# A nanobody interface with an ABM domain-containing protein

The target is an ABM domain-containing protein from Nocardiopsaceae.

Target sequence: MNPVALVISIRVLPGRRDAFLRGISRNAANALRHEPGCRRFDVVGDPTDENAFWVYEVFADEDALAAHRRTPHFLRWQREKAELVVPDSQVDRLGPLLVGGA

Starting nanobody, numbered sequentially along the chain: QVQLVESGGGLVQPGGSLRLSCAASGSISVISYMGWYRQAPGKQRELVAHILDDGAIDYADSVKGRFTISRDNAKNTVYLQMNSLKPEDTAVYYCNENYLEVLSAPFRIYRWKTSWGQGTQVTVSS

Structure prediction before any mutation:
Amino acid sequence: MNPVALVISIRVLPGRRDAFLRGISRNAANALRHEPGCRRFDVVGDPTDENAFWVYEVFADEDALAAHRRTPHFLRWQREKAELVVPDSQVDRLGPLLVGGA
Amino acid sequence: QVQLVESGGGLVQPGGSLRLSCAASGSISVISYMGWYRQAPGKQRELVAHILDDGAIDYADSVKGRFTISRDNAKNTVYLQMNSLKPEDTAVYYCNENYLEVLSAPFRIYRWKTSWGQGTQVTVSS
Repeated sequence: MNPVALVISIRVLPGRRDAFLRGISRNAANALRHEPGCRRFDVVGDPTDENAFWVYEVFADEDALAAHRRTPHFLRWQREKAELVVPDSQVDRLGPLLVGGA
Repeated sequence: QVQLVESGGGLVQPGGSLRLSCAASGSISVISYMGWYRQAPGKQRELVAHILDDGAIDYADSVKGRFTISRDNAKNTVYLQMNSLKPEDTAVYYCNENYLEVLSAPFRIYRWKTSWGQGTQVTVSS
């Protein structure tokens, strides 16, 4: 059974970059520390656009992803994101992780 | 794509109760949560409560124990029961929905979307 990976693109409102990074860092840290099914949570910047980001998340399976989306830290982050992210700019692409590691 | 219609606002005395409702129409998403925000004159819009389609709930600290959010999935409607109302609760209350729009089912591509209602006024005054 392959883990499920999320490749996320997201844009941040002007002037909100630092708040976005603080908030997503808290969500990532809580996911990695408290969710047995969260294997990876990376935030990647776009060198050509300081307000554009990619987020790479890996979960043990579909149930682990569903559980992540019910956690208090995820719900808090979704609430905070509403004031930080360009509306409708987050796109999630899901797929099986076929080859992992560095 | 999703339209939200709020109702139930009004004028009430301190200590009173109101029940807000918000009906959503339009396409159904993979994951959805609905919630209430409020905005008082001269203040920023703030969260009141969220509820997921599986019943998970989050409340702002200022309303815990006084407000109850609930959801009727068959009617795609969310309710906010507001008890023990205070003058500080005076605001325009907005319903919102956060959901996944399917961009491609075979390729599993989704966009997170937010829709807002037009708002309903709640005034708590003697």

All structures and binding outcomes here are computational predictions, and none has been measured.

## The CDR loops and their partners

The first mutant changes L to T at position 100 and W to F at position 112, both in CDR3. L100 grazes target R69, while W112 packs against target F74 and Q90 and hydrogen-bonds to D92. Against the starting design, the pair is predicted to give a poorer binder. T100 finds no steady partner, and F112 keeps its packing and backbone bond with Q90 but loses F74 and D92. The smaller ring, lacking tryptophan's NH donor, may be responsible.

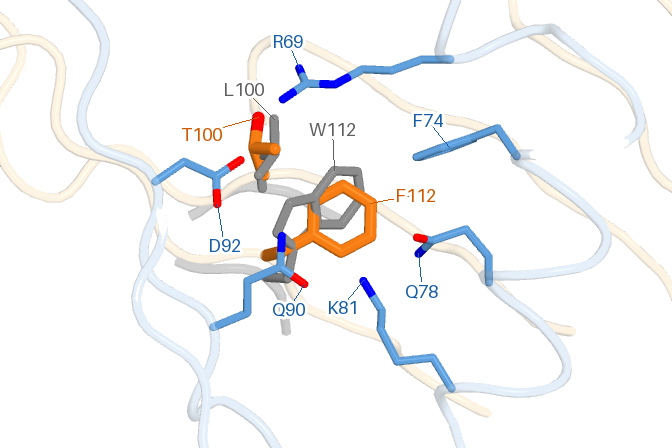
W to F at 112 and L to T at 100 near target R69, F74, Q90 and D92, with old side chains gray, new ones orange and target residues blue. The close-ups each come from a single predicted structure, whose polar contacts are dashed; the discussion ignores those that don't recur across predictions.

The next mutant changes D to Y at position 54 in CDR2, with L to W at 103 and K to R at 113 in CDR3. D54 and K113 form salt bridges with target R70 and D88, respectively, and L103 rests on target V91. The complex shows impaired predicted binding. Y54 packs on R70 and bonds to the target's R69 backbone, and R113 keeps its bridge. However, W103 has no steady contact and binder R111 loses its bond to the D88 backbone, losses that may outweigh the gains.

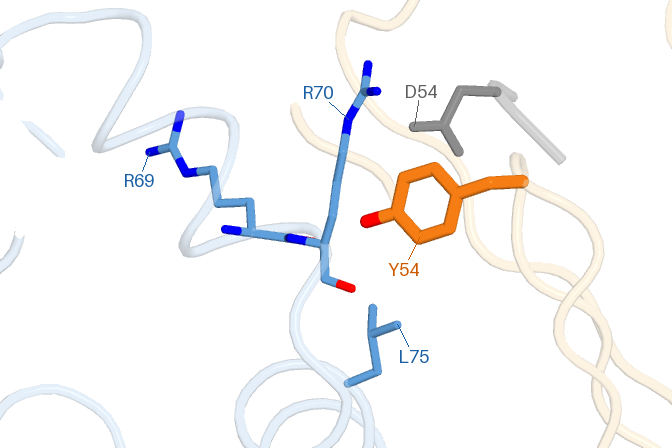
D to Y at 54 beside target R69, R70 and L75.

Another mutant combines I to Y at position 31 and Y to F at 33, in CDR1, with Y to G at 110 in CDR3. The original residues pack against target R69, F74 and L94, respectively. If tested, it should come out behind the starting design. Y31 adds a bond to the R69 backbone, but F33 shifts to target L75 and Q78, and G110 retains only its backbone pairing with target D92. Lost hydrophobic packing is a plausible cause.

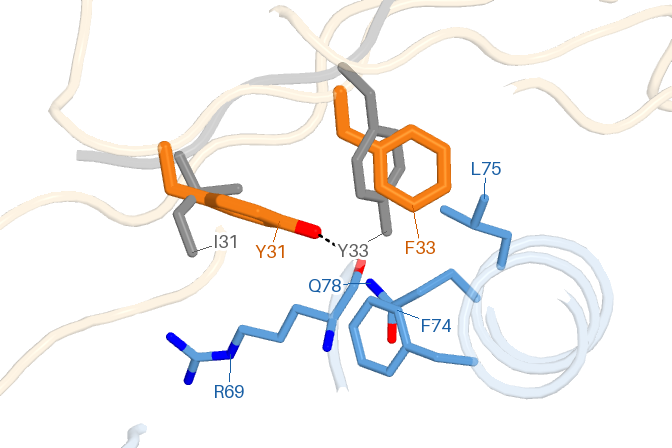
Y to F at 33 and I to Y at 31 with target R69, F74, L75 and Q78.

Changing D to E at position 54 and K to G at 113 alters the residues bridging to target R70 and D88. The binder is predicted to bind more strongly, and it becomes the best design so far. E54 has no steady partner, G113 only brushes D88, and several other contacts lapse, so the gain has no clear explanation. In this design binder D53 bridges to R70, perhaps covering for position 54.

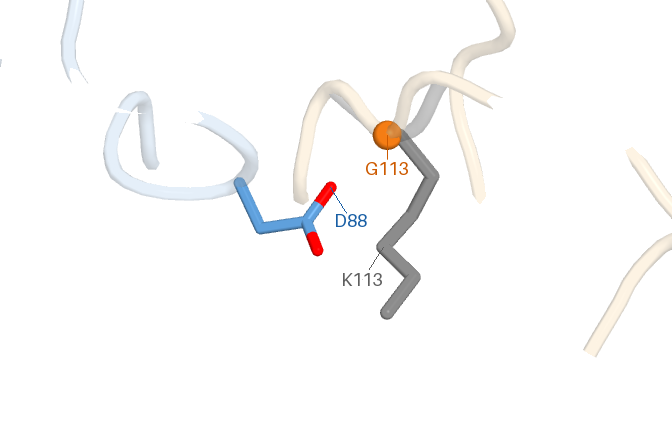
K to G at 113 next to target D88.

## CDR1 and CDR2 on the target's helices

A single mutation changes Y to M at position 33, where the tyrosine now packs on target F74 and L75 and hydrogen-bonds to the R69 backbone. Against the best design so far, it is predicted to leave a poorer binder. M33 touches target L75 and Q78 but loses F74 and the hydrogen bond, and binder D53 loses its bridge. The site seems to favor a ring and a hydroxyl together.

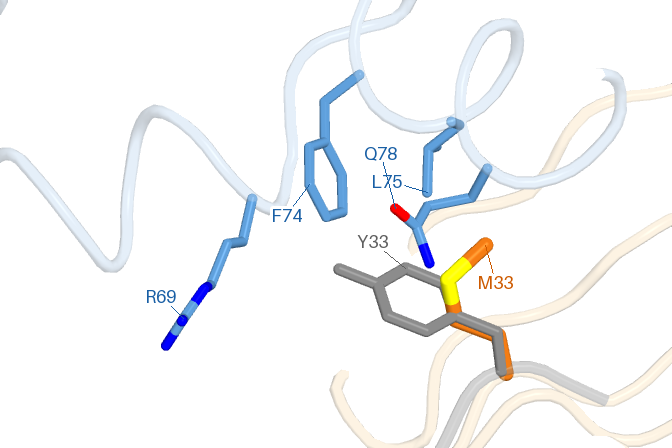
Y to M at 33 among target R69, F74, L75 and Q78.

The same tyrosine is replaced in a mutant with Y to R at position 33, L to S at 52 and G to N at 55. L52 and G55, in CDR2, lie loosely against target R70, and L52 also grazes R69. The complex shows greatly impaired predicted binding. R33 keeps the R69 backbone bond but loses F74, S52 skims target L75, and N55 has no steady partner. The R70 bridge passes from binder D53 to E54. An arginine may sit poorly beside two target arginines, though its effect is not isolated.

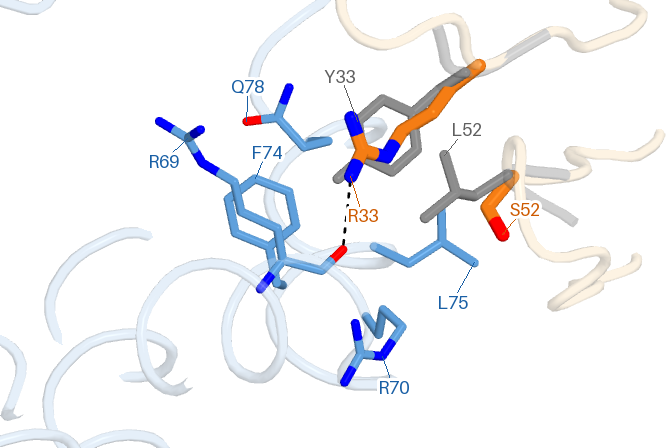
Y to R at 33 and L to S at 52 near target R69, R70, F74 and L75.

Two acids enter CDR2 with H to D at position 50 and G to E at 55. H50 packs on target R79, and G55 just reaches target R70. This mutant should come out behind the best design so far. D50 forms a salt bridge with R79, and E55 forms one with R70. The cost of stripping water from these charges may exceed what the pairs return.

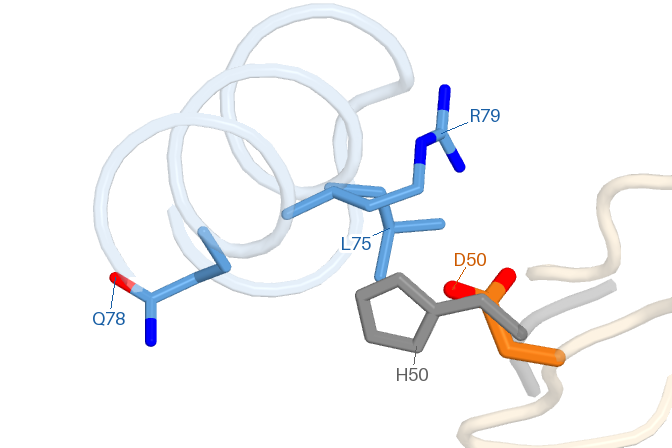
H to D at 50 with target L75, Q78 and R79.

## The target's strand and the surrounding rim

The next mutant changes Y to L at position 110 and G to K at 113. Y110 pairs its backbone with target D92 and packs on L94, while G113 lightly contacts target D88. The binder is predicted to bind with about unchanged strength, so neither mutation is kept. L110 preserves both of tyrosine's contacts, suggesting that an aliphatic side chain can serve here. K113 restores the D88 bridge without evident net benefit.

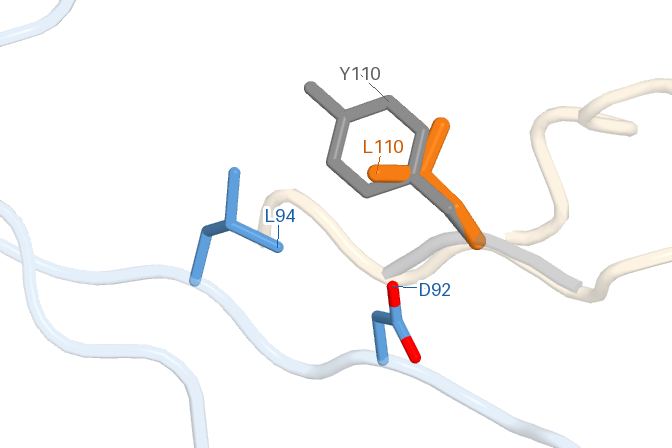
Y to L at 110 beside target D92 and L94.

A further mutant changes I to E at position 31, with N to L at 98 and S to N at 104 in CDR3. I31 packs on target R69, N98 grazes target Q78, and S104 has no steady partner. Together they are predicted to yield a better binder, which becomes the best design so far. L98 still only grazes Q78, and E31 and N104 make no lasting contact. Elsewhere, framework Y37 gains packing on target A82, and binder L103 and R111 on V91, although W112 leaves target F74. The benefit may therefore be indirect.

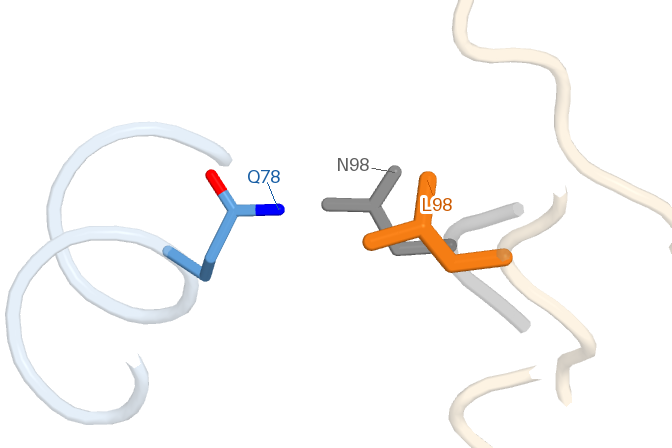
N to L at 98 next to target Q78.

The following mutant combines Y to M at position 33, H to R at 50 and Y to K at 110. Y33 contacts target R69 and F74, H50 now packs on target L75 and Q78 and bonds to the L75 backbone, and Y110 lies on D92 and L94. Predicted binding is severely impaired. No reliable arrangement of the complex emerges, so new contacts cannot be read. M33 is already unfavorable alone, and added positive charge may clash with the target's many arginines.

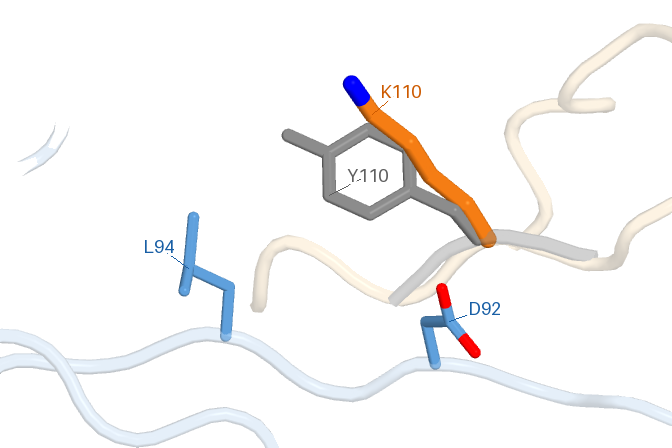
Y to K at 110 with target D92 and L94.

Both tyrosines change again with Y to F at position 33 and Y to D at 110, joined by R to K at 111, where the arginine packs on target D88 and V91. This mutant should fall far behind the best design so far. F33 keeps F74 but cannot make the hydroxyl's bond. D110 keeps its strand contacts and bridges to target R69, but binder R108 now lies close to that like charge. K111 only skims target Q90, and binder W112 loses its backbone bond there, suggesting a loosened strand pairing.

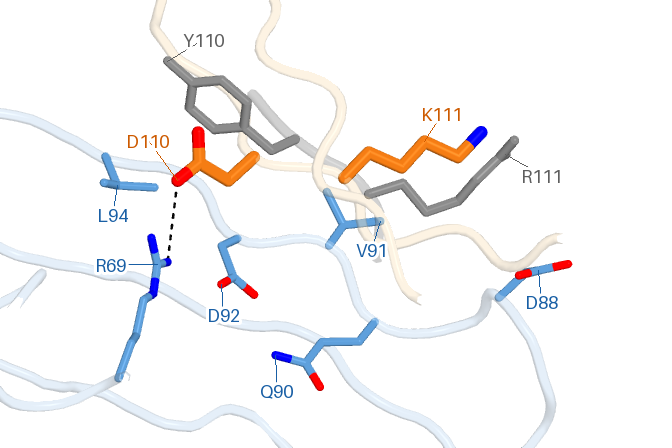
Y to D at 110 and R to K at 111 near target R69, D88, V91, D92 and L94.

A lone CDR3 mutation changes F to E at position 107, where the ring makes only glancing contact with target L94. The binder is predicted to bind more strongly and becomes the best design so far. E107 is just as peripheral, while binder T114 gains a hydrogen bond to target D88. Glutamate may suit a largely exposed position better than a hydrophobic ring, though the local contacts do not establish this.

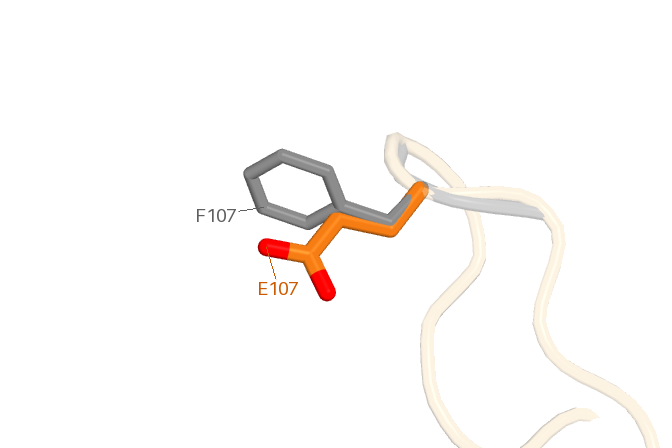
F to E at 107, with no target residue close enough to be drawn.

## Along CDR3

The next mutant changes L to F at position 100 and T to I at 114. L100 brushes target R69, and T114 makes two hydrogen bonds to target D88, one through its backbone. The pair is predicted to leave a far poorer binder. F100 packs on target R69 and F74, but I114 loses both bonds and only grazes A82. Binder H50 also releases target L75. Isoleucine has no hydroxyl to offer an aspartate, which may explain part of the decline.

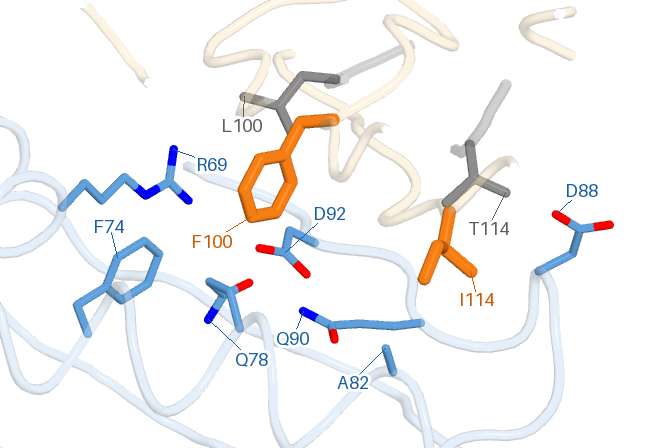
L to F at 100 and T to I at 114 near target R69, F74, A82 and D88.

Another mutant changes V to S at position 30 in CDR1, E to F at 107 and I to T at 109. V30 has no steady partner, E107 skims target L94, and I109 packs on target R93. The complex shows impaired predicted binding. S30 remains free, and F107 packs on R93, but T109 only brushes the strand. Reversing the favorable mutation at 107 probably contributes, as may the smaller side chain at 109.

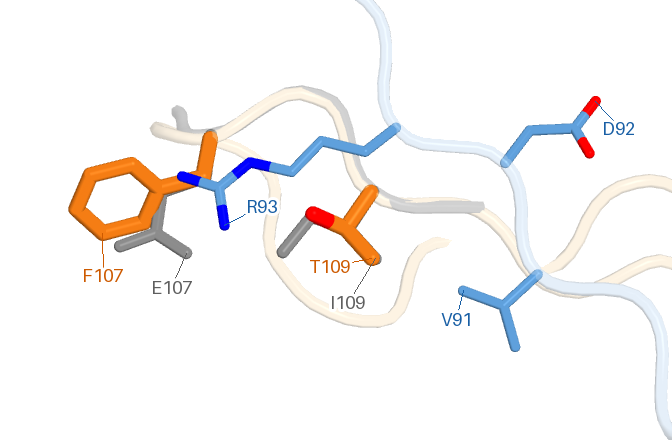
I to T at 109 and E to F at 107 along target V91, D92 and R93.

A mutant with L to R at position 98 and R to Q at 108 follows. L98 grazes target Q78, while R108 bridges to target E62 and both packs and pairs backbones with L94. It should come out far behind the best design so far. The binder shifts on the target, with R98 against A82 and Q108 retaining only the L94 packing. Losing the bridge and backbone bond may unfasten this end of the strand pairing.

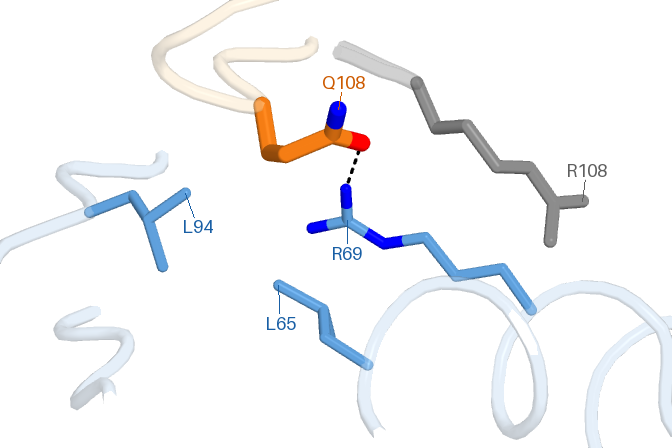
R to Q at 108 near target L65, R69 and L94, with the old binder laid onto the new pose.

Changing L to Q at position 98 and I to E at 109 replaces the hydrophobic residues beside target Q78 and R93. The binder is predicted to bind much less strongly. Q98 bonds to the Q78 backbone, and E109 packs on target V91 and R93 without forming a salt bridge. Despite new polar contacts from the framework, binder H50, A56 and D58 all lose their packing on target L75, which may matter more.

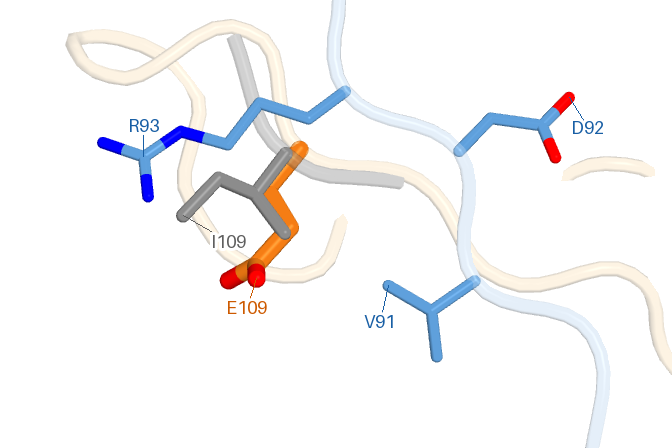
I to E at 109 with target V91, D92 and R93.

The combination of L to M at position 100 and T to G at 114 revisits the light contact with target R69 and the hydrogen bonds to target D88. It is predicted to leave a far poorer binder. The complex cannot be modelled with confidence, so contacts offer no explanation. Glycine, like isoleucine, lacks threonine's hydroxyl, but both replacements come with a change at 100.

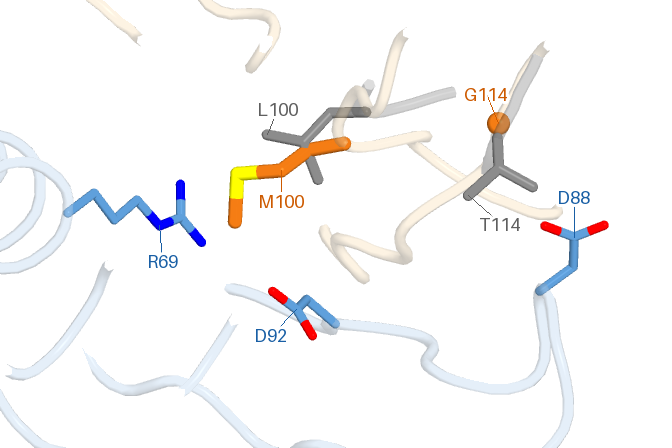
L to M at 100 and T to G at 114 near target R69, D88 and D92, with the mutant laid onto the earlier design's pose.

## The interface as a whole

The best design overall carries E31, E54, L98, N104, E107 and G113. Its interface is modelled with confidence, and it is predicted to bind far better than the starting nanobody.

Final sequence: QVQLVESGGGLVQPGGSLRLSCAASGSISVESYMGWYRQAPGKQRELVAHILDEGAIDYADSVKGRFTISRDNAKNTVYLQMNSLKPEDTAVYYCNELYLEVLNAPERIYRWGTSWGQGTQVTVSS

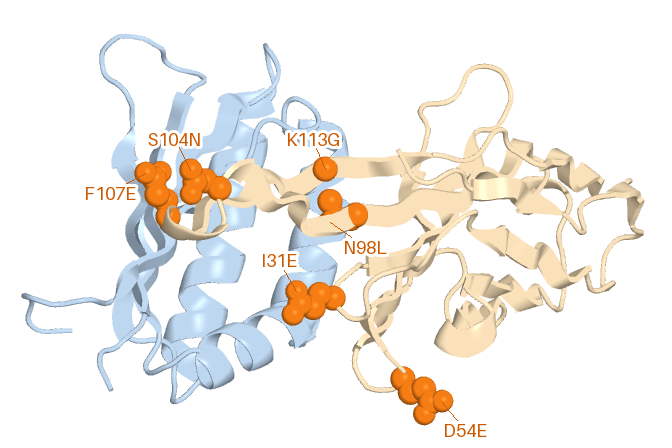
The final complex, with the target pale blue, the binder pale orange and side chains that differ from the start as orange spheres.

The predictions favor a CDR3 whose backbone pairs with target L94, D92 and Q90 through positions 108, 110 and 112. The preferred side chains are arginine at 108 for target E62, hydrophobic residues at 109 and 110 for R93 and L94, arginine at 111 for D88 and V91, tryptophan at 112 for D92, and threonine at 114 for D88. On the target's helices, they favor binder Y33 against R69 and F74, H50 and A56 against L75, and D53 and D58 paired with R70 and R79. At the margins, they favor leucine at 98 and glutamate over phenylalanine at 107.

Only positions 33 and 107 are tested singly, so the other preferences are less certain. The predictions argue against replacing Y33, placing glycine or a charge at 110, disturbing L100 and T114 together, or adding salt bridges at the expense of the strand pairing and the packing around target L75.